# Redesigning a minibinder for a MarR family regulator

The target is a bacterial transcriptional regulator of the MarR family.

Target sequence: MNKNVDAALHAVFEANRILRDAGEHLAAAAGQTHSRRMILQAAGEGATVPDIARRLGLQRQSVQRVADELVHEGLARYEDNPQHRRSQLLVVTKAGDAALAVIHRAHAKWVDDIEAAVGPLDWAALRAGLERITRAVRDQDAPVSVTSRRSERDAHGASRK

Starting minibinder: MVTEEDKERLLKLIEKYKKLAPTVNYDYAIEAIKKGGDKKELEKLVEAYGIVAELAHKREEKKKKKQ

The two are predicted to dock like this:
């Protein structure tokens, strides 16, 4: 076993836990949760609940419940979908945009503080390395050396959940 | 282009919002105003905090009536 690889993978898990907690704290500054922020961001100028659920890898019912809460609180609204009359678009309101703006400003300061505290680091190389690890792990669920991994892994993961 | 008078006005607005909705975190806005810079960008930032403060206030009012 390569001990440096093992240690790096453990560090990723610890970093994920710590960074996720920080993300919840940042969203809370504007009275939001991480999931509400993600759904508002995904909705943008208009998206259906099924599309948002697909993009975020979340259950449609869970996204629908949060969307209804956002609409009730005035952070979003439903609009008729010009392409599909029987579906509605979730659209962010001015209040929703303001909430996102507050969170994004706090997030930007937090990112700058991290960069200053860490010092010189090749962030692009770090991101690329993490993406390579993620791809390799997803490919382990693919059947026998198949390069069409994403579609098979998405279908496999969805059926198991 | 923000003047010292602009900074004082914007900080007074933040103090009003803090009284209206104390659960919102205003530290970044206060830092940005004190640092200065483009007037329109700072006014836009403070406007966003005002909208968030009013939303948080309405949420707290609904909780009180539900109790």
């Amino acid at each position: 076993m390569n001990k440096n690889v093992d240690a790096a993978l453990h560090a990723v898990f610890e970093a994920n836990r710590i960074l996720r907690d920080a993300g919840e704290h940042l969203a809370a500054a504007a009275g939001q949760t991480h999931s509400r922020r993600m759904i508002l961001q995904a909705a943008g100028e208009g998206a259906t609940v099924p599309d948002i659920a697909r993009r975020l890898g979340l259950q449609r019912q869970s996204v629908q419940r949060v969307a209804d809460e956002l609409v009730h609180e005035g952070l979003a609204r439903y609009e008729d979908n010009p392409q599909h009359r029987r579906s509605q678009l979730l659209v962010v309101t001015k209040a929703g945009d303001a909430a996102l703006a507050v969170i994004h400003r706090a997030h930007a300061k937090w990112v700058d503080d991290i960069e200053a505290a860490v010092g010189p680091l090749d962030w692009a190389a770090l991101r690329a390395g993490l993406e390579r690890i993620t791809r390799a792990v997803r490919d382990q669920d693919a059947p026998v050396s198949v390069t069409s991994r994403r579609s098979e892994r998405d279908a496999h993961g969805a059926s198991r959940k | 282009m923000v003047t010292e008078e602009d900074k004082e006005r914007l900080l007074k607005l933040i103090e009003k919002y803090k009284k209206l909705a104390p659960t919102v975190n205003y530290d970044y806005a206060i830092e940005a105003i004190k640092k200065g810079g483009d007037k329109k960008e700072l006014e836009k930032l403070v406007e966003a905090y005002g909208i968030v403060a009013e939303l948080a206030h309405k949420r707290e009012e609904k909780k009180k009536k539900k109790q």

All structures and changes in binding described here are computational predictions, not experimental observations.

## Helix 3 and its neighbor, helix 2

The first variant makes the replacements E41D, A48W and L55I in binder helix 3 and is predicted to bind more weakly than the starting design. Originally, binder A48 rests against target A98, binder L55 grazes target E73 and L75, and binder E41 has no stable partner. The variant cannot be placed reliably on the target, so its contacts are unknown. Tryptophan may be too large to substitute for alanine here, though its effect is not isolated. The starting sequence remains the working design.

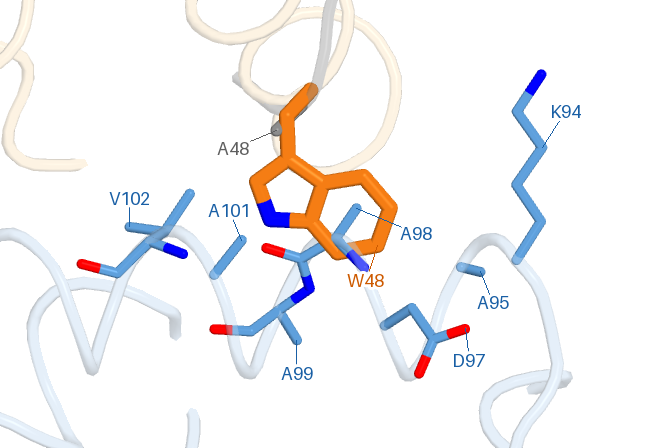
A48W is shown near target A98, A101 and V102, with the variant overlaid on the earlier pose, the old side chain gray, the new one orange and target residues blue. Here and below, any dashes link polar atoms that lie close in one sampled model; the text follows the consensus of the predictions, so the two can differ.

Combining A29G in helix 2 with L55V in helix 3 gives a variant predicted to bind more tightly. Binder position 29 makes no lasting target contact as either residue. At position 55, valine settles against target L75, which leucine only brushed. The shorter, branched side chain may fit this hydrophobic spot better, although the glycine could also contribute. Both replacements enter the working design.

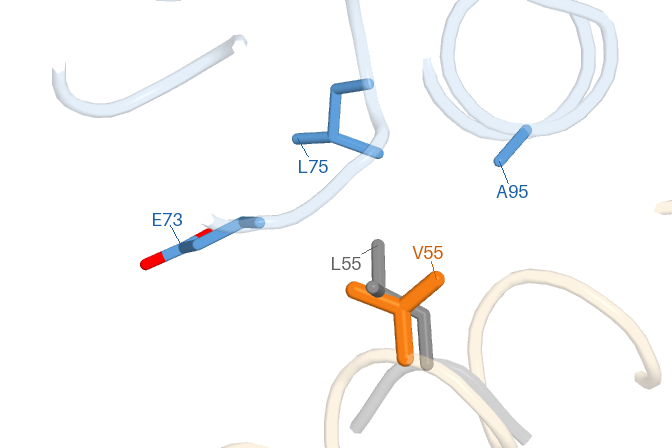
L55V is shown beside target E73, L75 and A95.

With E31M in helix 2 and L45Y and V52A in helix 3, the design is predicted to bind far worse. In the working design, binder V52 nestles among target A30, A98, A99 and V102, binder L45 lies against target R105, and binder E31 just reaches target K109. No dependable pose emerges for the variant. Alanine may leave the hydrophobic patch underfilled, or tyrosine may crowd target R105, but the causes cannot be separated. None of the replacements is kept.

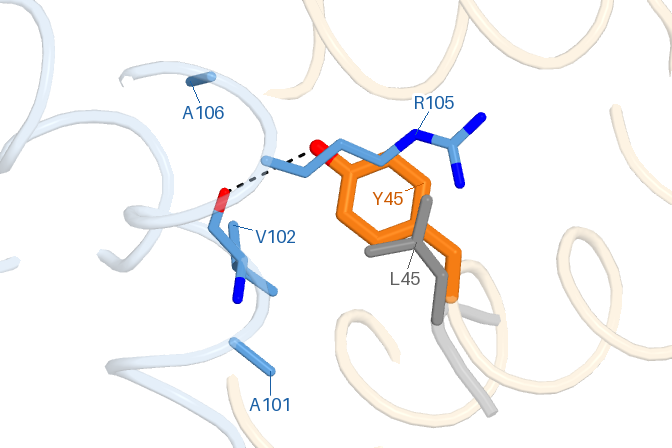
L45Y is shown with target A101, V102, R105 and A106.

The helix 3 replacements A48V, I51W and R59Y yield a variant predicted to bind much more weakly. Beforehand, binder A48 meets target A98, and binder I51 covers target K94, A95 and A98. Binder R59 forms a salt bridge with target E73 and a hydrogen bond to the backbone of target G31, despite the nearby positive charge of target R36. The new arrangement is too uncertain to interpret. Added bulk and the loss of a charge pair are both plausible costs, and the working design stands.

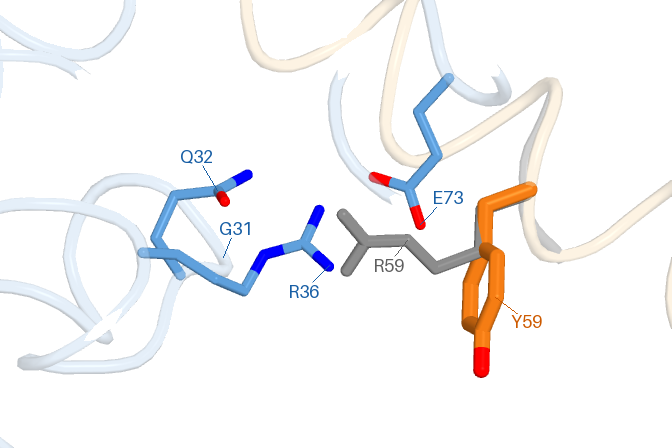
R59Y is overlaid on the earlier pose near target G31, Q32, R36 and E73.

Y28I, in helix 2, is predicted to bind about as well as the working design. Tyrosine lies against target A106 and K109, and isoleucine keeps these partners while adding target R105. The aromatic ring therefore seems dispensable, and an added contact need not bring a gain. Tyrosine stays.

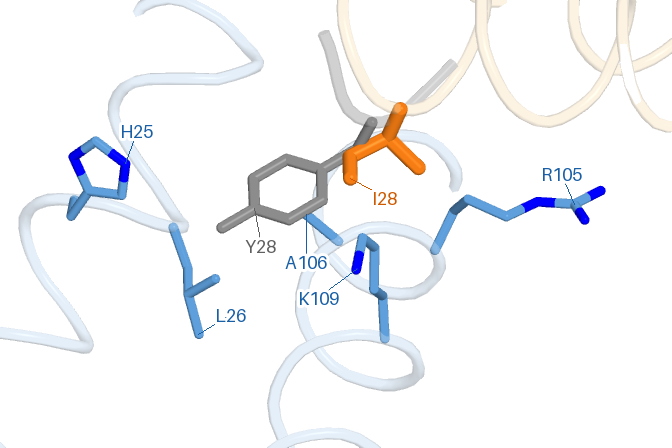
Y28I is shown among target L26, R105, A106 and K109.

## The loop before helix 2 and the end of helix 3

The loop variant V24L is predicted to bind better. Valine only skims target A29, whereas leucine reaches lightly along target A28, A29, A30 and G31. Elsewhere, binder V52 loses its contact with target V102. The longer nonpolar side chain may cover this run of small residues more fully, although such faint contacts offer only a partial explanation. V24L is carried forward.

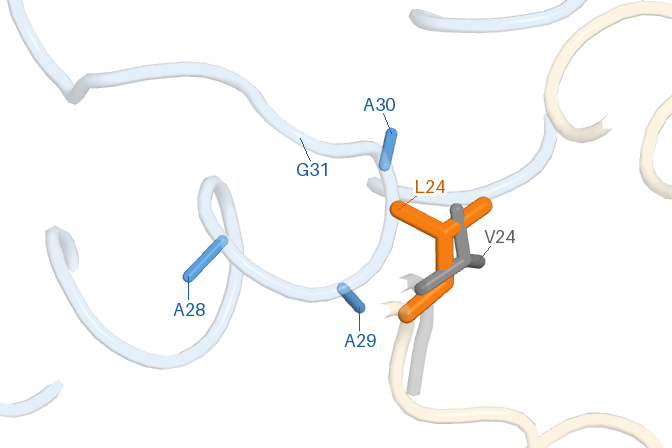
V24L is shown alongside target A28, A29, A30 and G31.

K62R, near the end of helix 3, produces a design predicted to bind more tightly. Lysine makes only glancing contact with target H72, while arginine forms a salt bridge with target E73. Binder L24 also settles onto target A30. Since the charge is unchanged, the benefit probably comes from arginine's reach and its broad guanidinium group, which pairs well with a carboxylate. The working design takes on K62R.

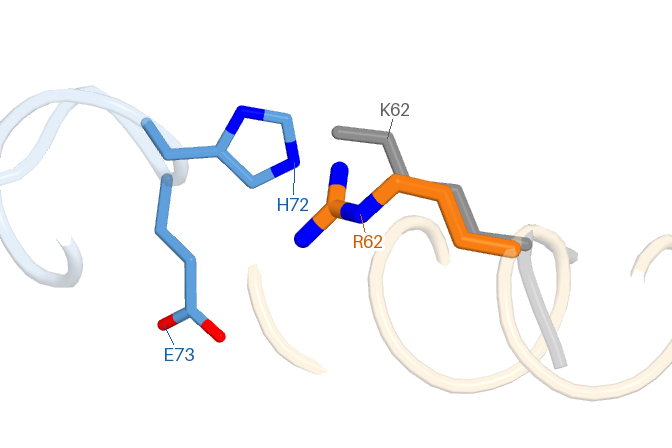
K62R is shown next to target H72 and E73.

The loop replacement T23V leaves predicted binding essentially unchanged. Neither threonine nor the similarly sized valine holds a contact with the target, and binder E31 ceases to lie against target K109 without evident cost. The replacement is not adopted.

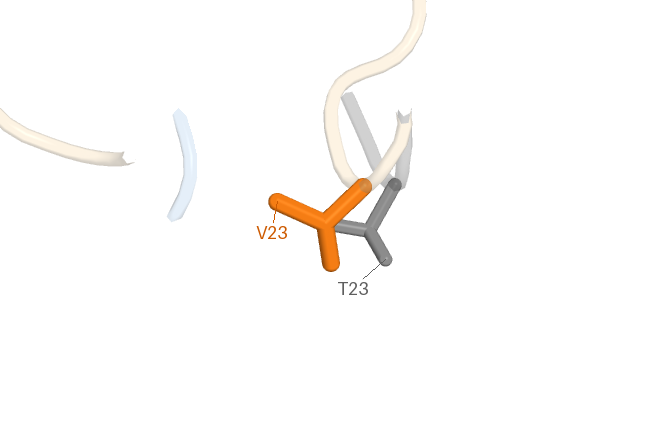
T23V is shown with no target residue close enough to draw.

## The helical contact face and its flanking loops

A variant pairing E31A with A48V is predicted to bind far more weakly. Alanine at binder position 31 gives up both close contact and a salt bridge with target K109, while valine at 48 still meets target A98. Binder A32 also parts from target R105, and binder R62 loses its salt bridge to target E73. New contacts, from binder N25 to the backbone of target A29 and from binder R59 to target E73, evidently do not compensate. Extra bulk at 48 may shift the whole binder, but this variant cannot separate that from the lost glutamate. Neither replacement is kept.

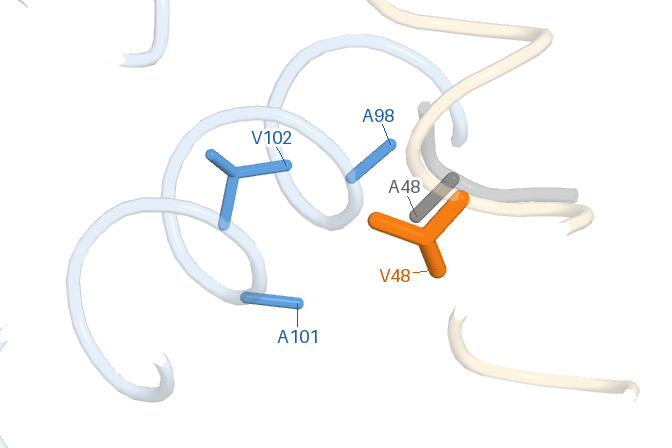
A48V is shown facing target A98, A101 and V102.

With V52M alone, the binder is predicted to bind worse. Methionine touches target A30, A98 and A99, just as valine does, so the differences lie elsewhere. Binder L24 leaves target A30, and binder Y28 and E31 no longer rest on target K109, although other contacts appear, including a salt bridge from binder E41 to target R105. The longer side chain may force a less favorable seating on the alanine patch. Valine is retained.

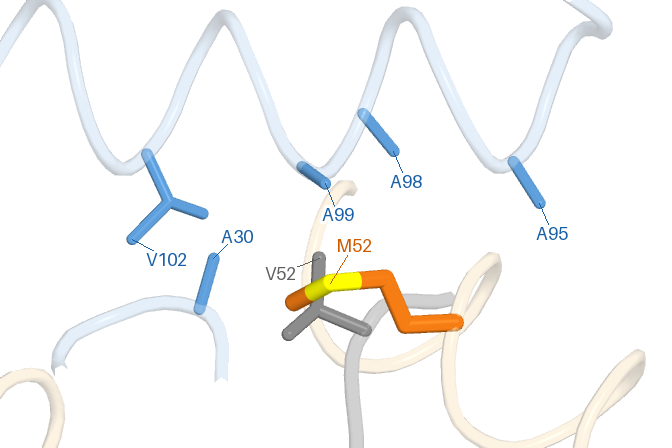
V52M is shown among target A30, A95, A98, A99 and V102.

The loop replacements T23V and D38S together are predicted to make no appreciable difference to binding. Neither position engages the target before or after, which is consistent with that result. The working design is unchanged.

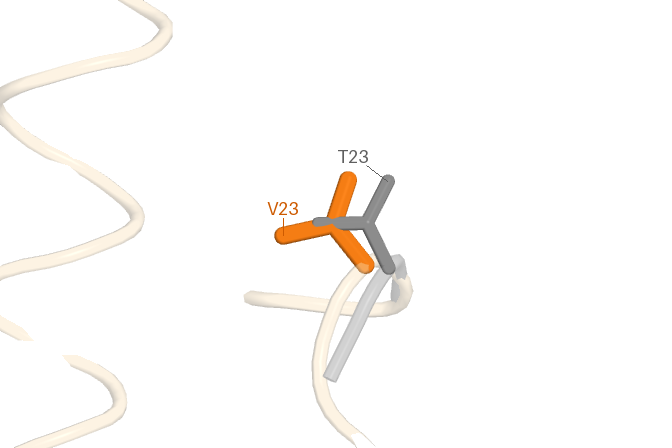
T23V appears alone, with no target residue within drawing range.

Next, L24V in the loop, K35N in helix 2 and E61K in helix 3 give a variant predicted to bind more weakly. Binder L24 rests on target A30, whereas valine merely grazes target A29, and binder V52 regains target V102. Binder positions 35 and 61 have no steady partners in either form. Their charge changes could matter, but the earlier comparison of valine and leucine points to position 24 as the likely cause. The variant is set aside.

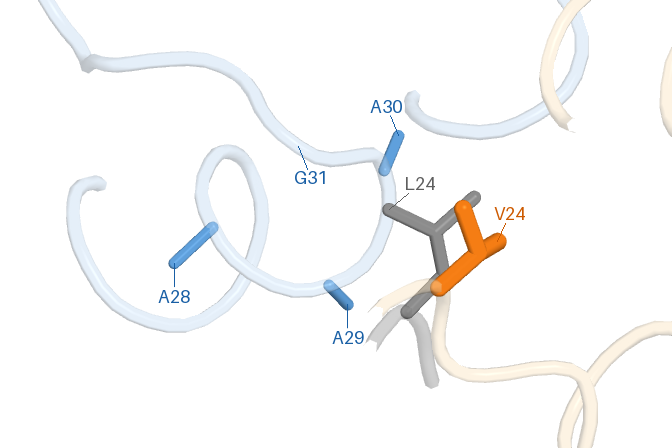
L24V is shown beside target A28, A29, A30 and G31.

The Y28D variant is predicted to bind about as tightly as the working design. Tyrosine spans target L26, A106 and K109, while aspartate keeps only A106. A backbone hydrogen bond appears between binder N25 and target A29 and may offset the loss. Taken with Y28I, this suggests that position 28 contributes less than its many neighbors imply. Tyrosine again stays.

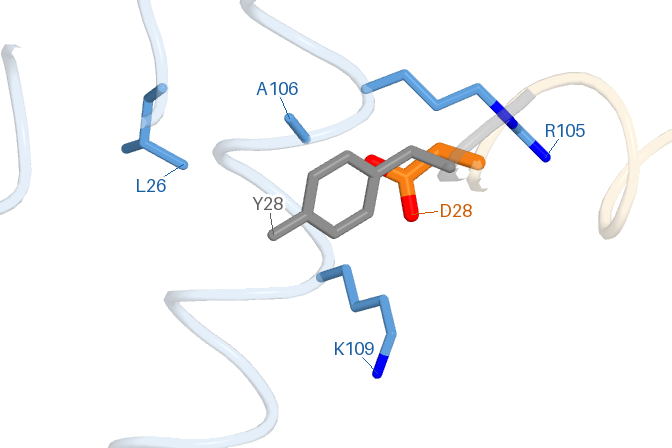
Y28D is shown with target L26, R105, A106 and K109.

Making V2A and D38S, both in loops, gives a design predicted to bind neither better nor worse. The old and new side chains all lack persistent target contacts, so the interface probably feels little of either change. Neither is carried forward.

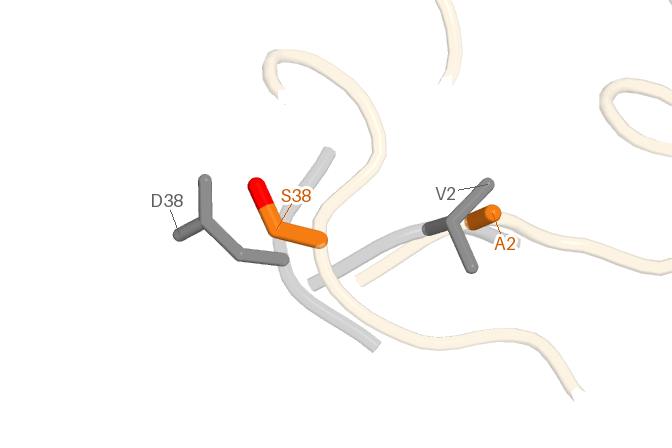
V2A and D38S are shown with no target residue near enough to include.

A48L, in helix 3, is predicted to bind worse. Alanine touches only target A98, while leucine extends to target A101 and V102 as well. Binder E41, R59 and R62 gain contacts, but binder N25, E31 and A32 lose their snug fit against target A29, K109 and R105, respectively. A larger residue here seems to act as a wedge, a reading that also fits the variants containing A48W and A48V. Alanine remains.

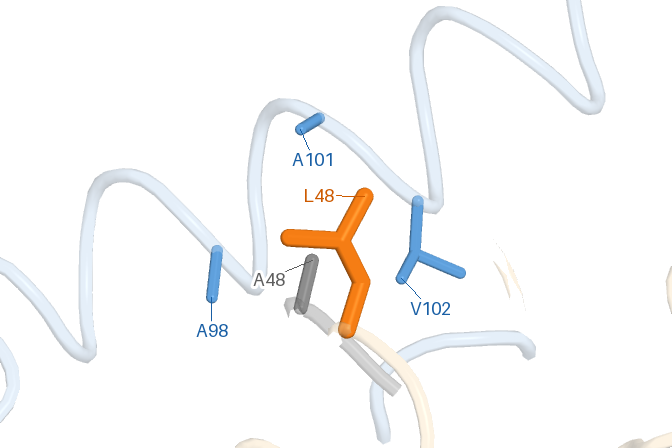
A48L is shown against target A98, A101 and V102.

When the loop carries L24R, the design is predicted to bind far worse. Leucine lies on target A30, but the arginine variant has no trustworthy placement from which to read contacts. A long, charged side chain is probably ill suited to this stretch of target alanines and glycine, which offers it no opposite charge. The working design keeps leucine.

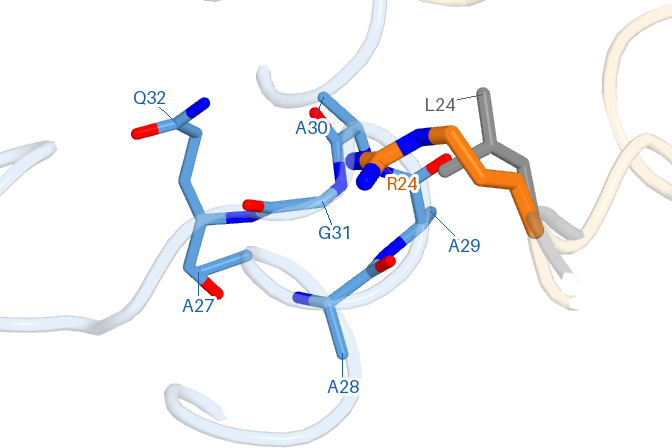
L24R is overlaid on the earlier pose beside target residues A27 through Q32.

## The surfaces around target K109 and E73

A variant combining E31A and A32W in helix 2 with R59K in helix 3 is predicted to bind more tightly. Alanine at 31 surrenders the salt bridge with target K109 and now only brushes it. Where binder A32 touched just target R105, tryptophan spreads across target R105, A108 and K109 and donates a hydrogen bond to the R105 backbone. Its flat ring plausibly suits the hydrocarbon stems of these basic residues.

Binder K59 preserves the salt bridge with target E73 and lies closely against it, but lacks arginine's hydrogen bond to target G31 and remains near target R36. Binder Y28 gains target W110, while binder N25 loses target A29, and binder E47 and I51 lose target K94. Tryptophan is an appealing explanation for the gain, though no variant isolates it. All three replacements join the working design.

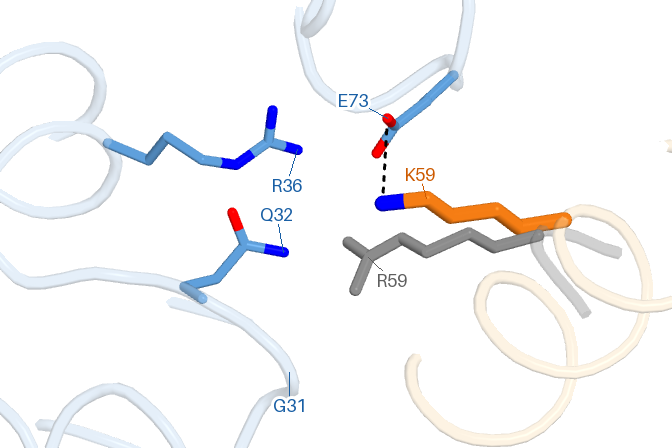
R59K is shown with target G31, Q32, R36 and E73.

A31E, which returns glutamate to helix 2, is predicted to bind more weakly. A salt bridge to target K109 replaces alanine's light touch, and binder N25 regains target A29. However, binder W32 loses its hydrogen bond to target R105 and its contact with target A108, and binder Y28 parts from target W110. Glutamate appears to compete with the neighboring tryptophan around target K109, costing more than the salt bridge returns. Alanine is retained.

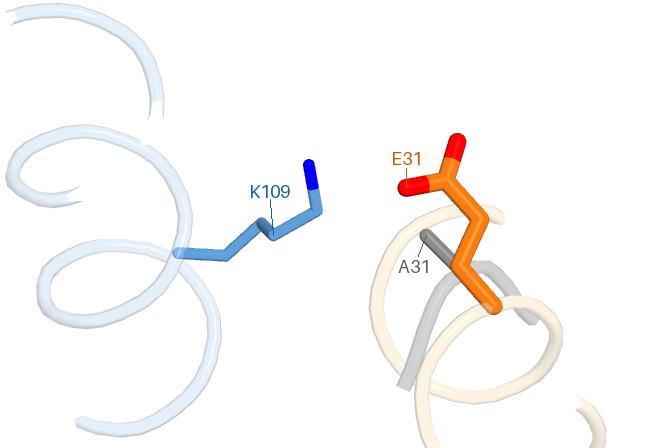
A31E is shown beside target K109.

## The interface as a whole

The best design carries V24L, A29G, E31A, A32W, L55V, R59K and K62R. It is predicted to bind far better than the starting design, and its interface is modelled with confidence.

Final sequence: MVTEEDKERLLKLIEKYKKLAPTLNYDYGIAWIKKGGDKKELEKLVEAYGIVAEVAHKKEERKKKKQ

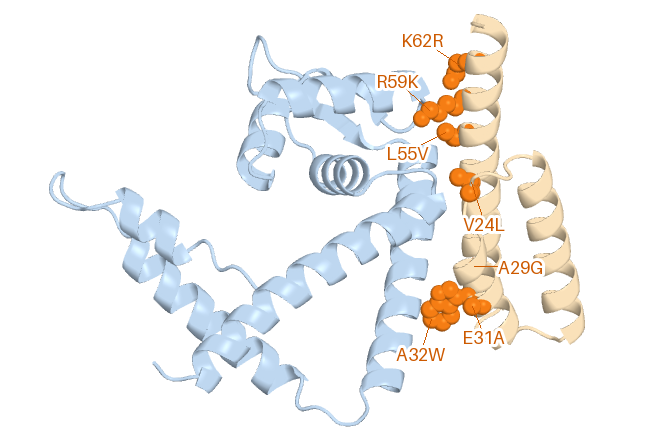
The final complex is shown with the target pale blue, the binder pale orange and the side chains that differ from the start as orange spheres.

The predictions favor a compact, nonpolar face on binder helix 3. Binder A48, I51 and V52 cover the alanine-rich surface around target A98, flanked by binder L45 on target R105, Y49 on target V102 and V55 on target L75. Among the residues tried, alanine is preferred at 48 and valine at 52. Valine also appears suitable at 55, although it was introduced together with A29G.

On helix 2, the favored combination is tryptophan at 32, lying across target R105, A108 and K109, with a small alanine beside it at 31. Binder Y28 contacts a broad surface but tolerated very different replacements before W32 was present. Near target E73, the predictions favor positive charge, with lysine at binder position 59 and arginine at 62, and in the loop they favor leucine at 24. L24 and R62 each improve predicted binding as single replacements, though neither is among the firm contacts of the final complex.

The changes to avoid, by these predictions, are extra bulk at binder position 48, methionine at 52, arginine at 24, and glutamate at 31 when W32 is present.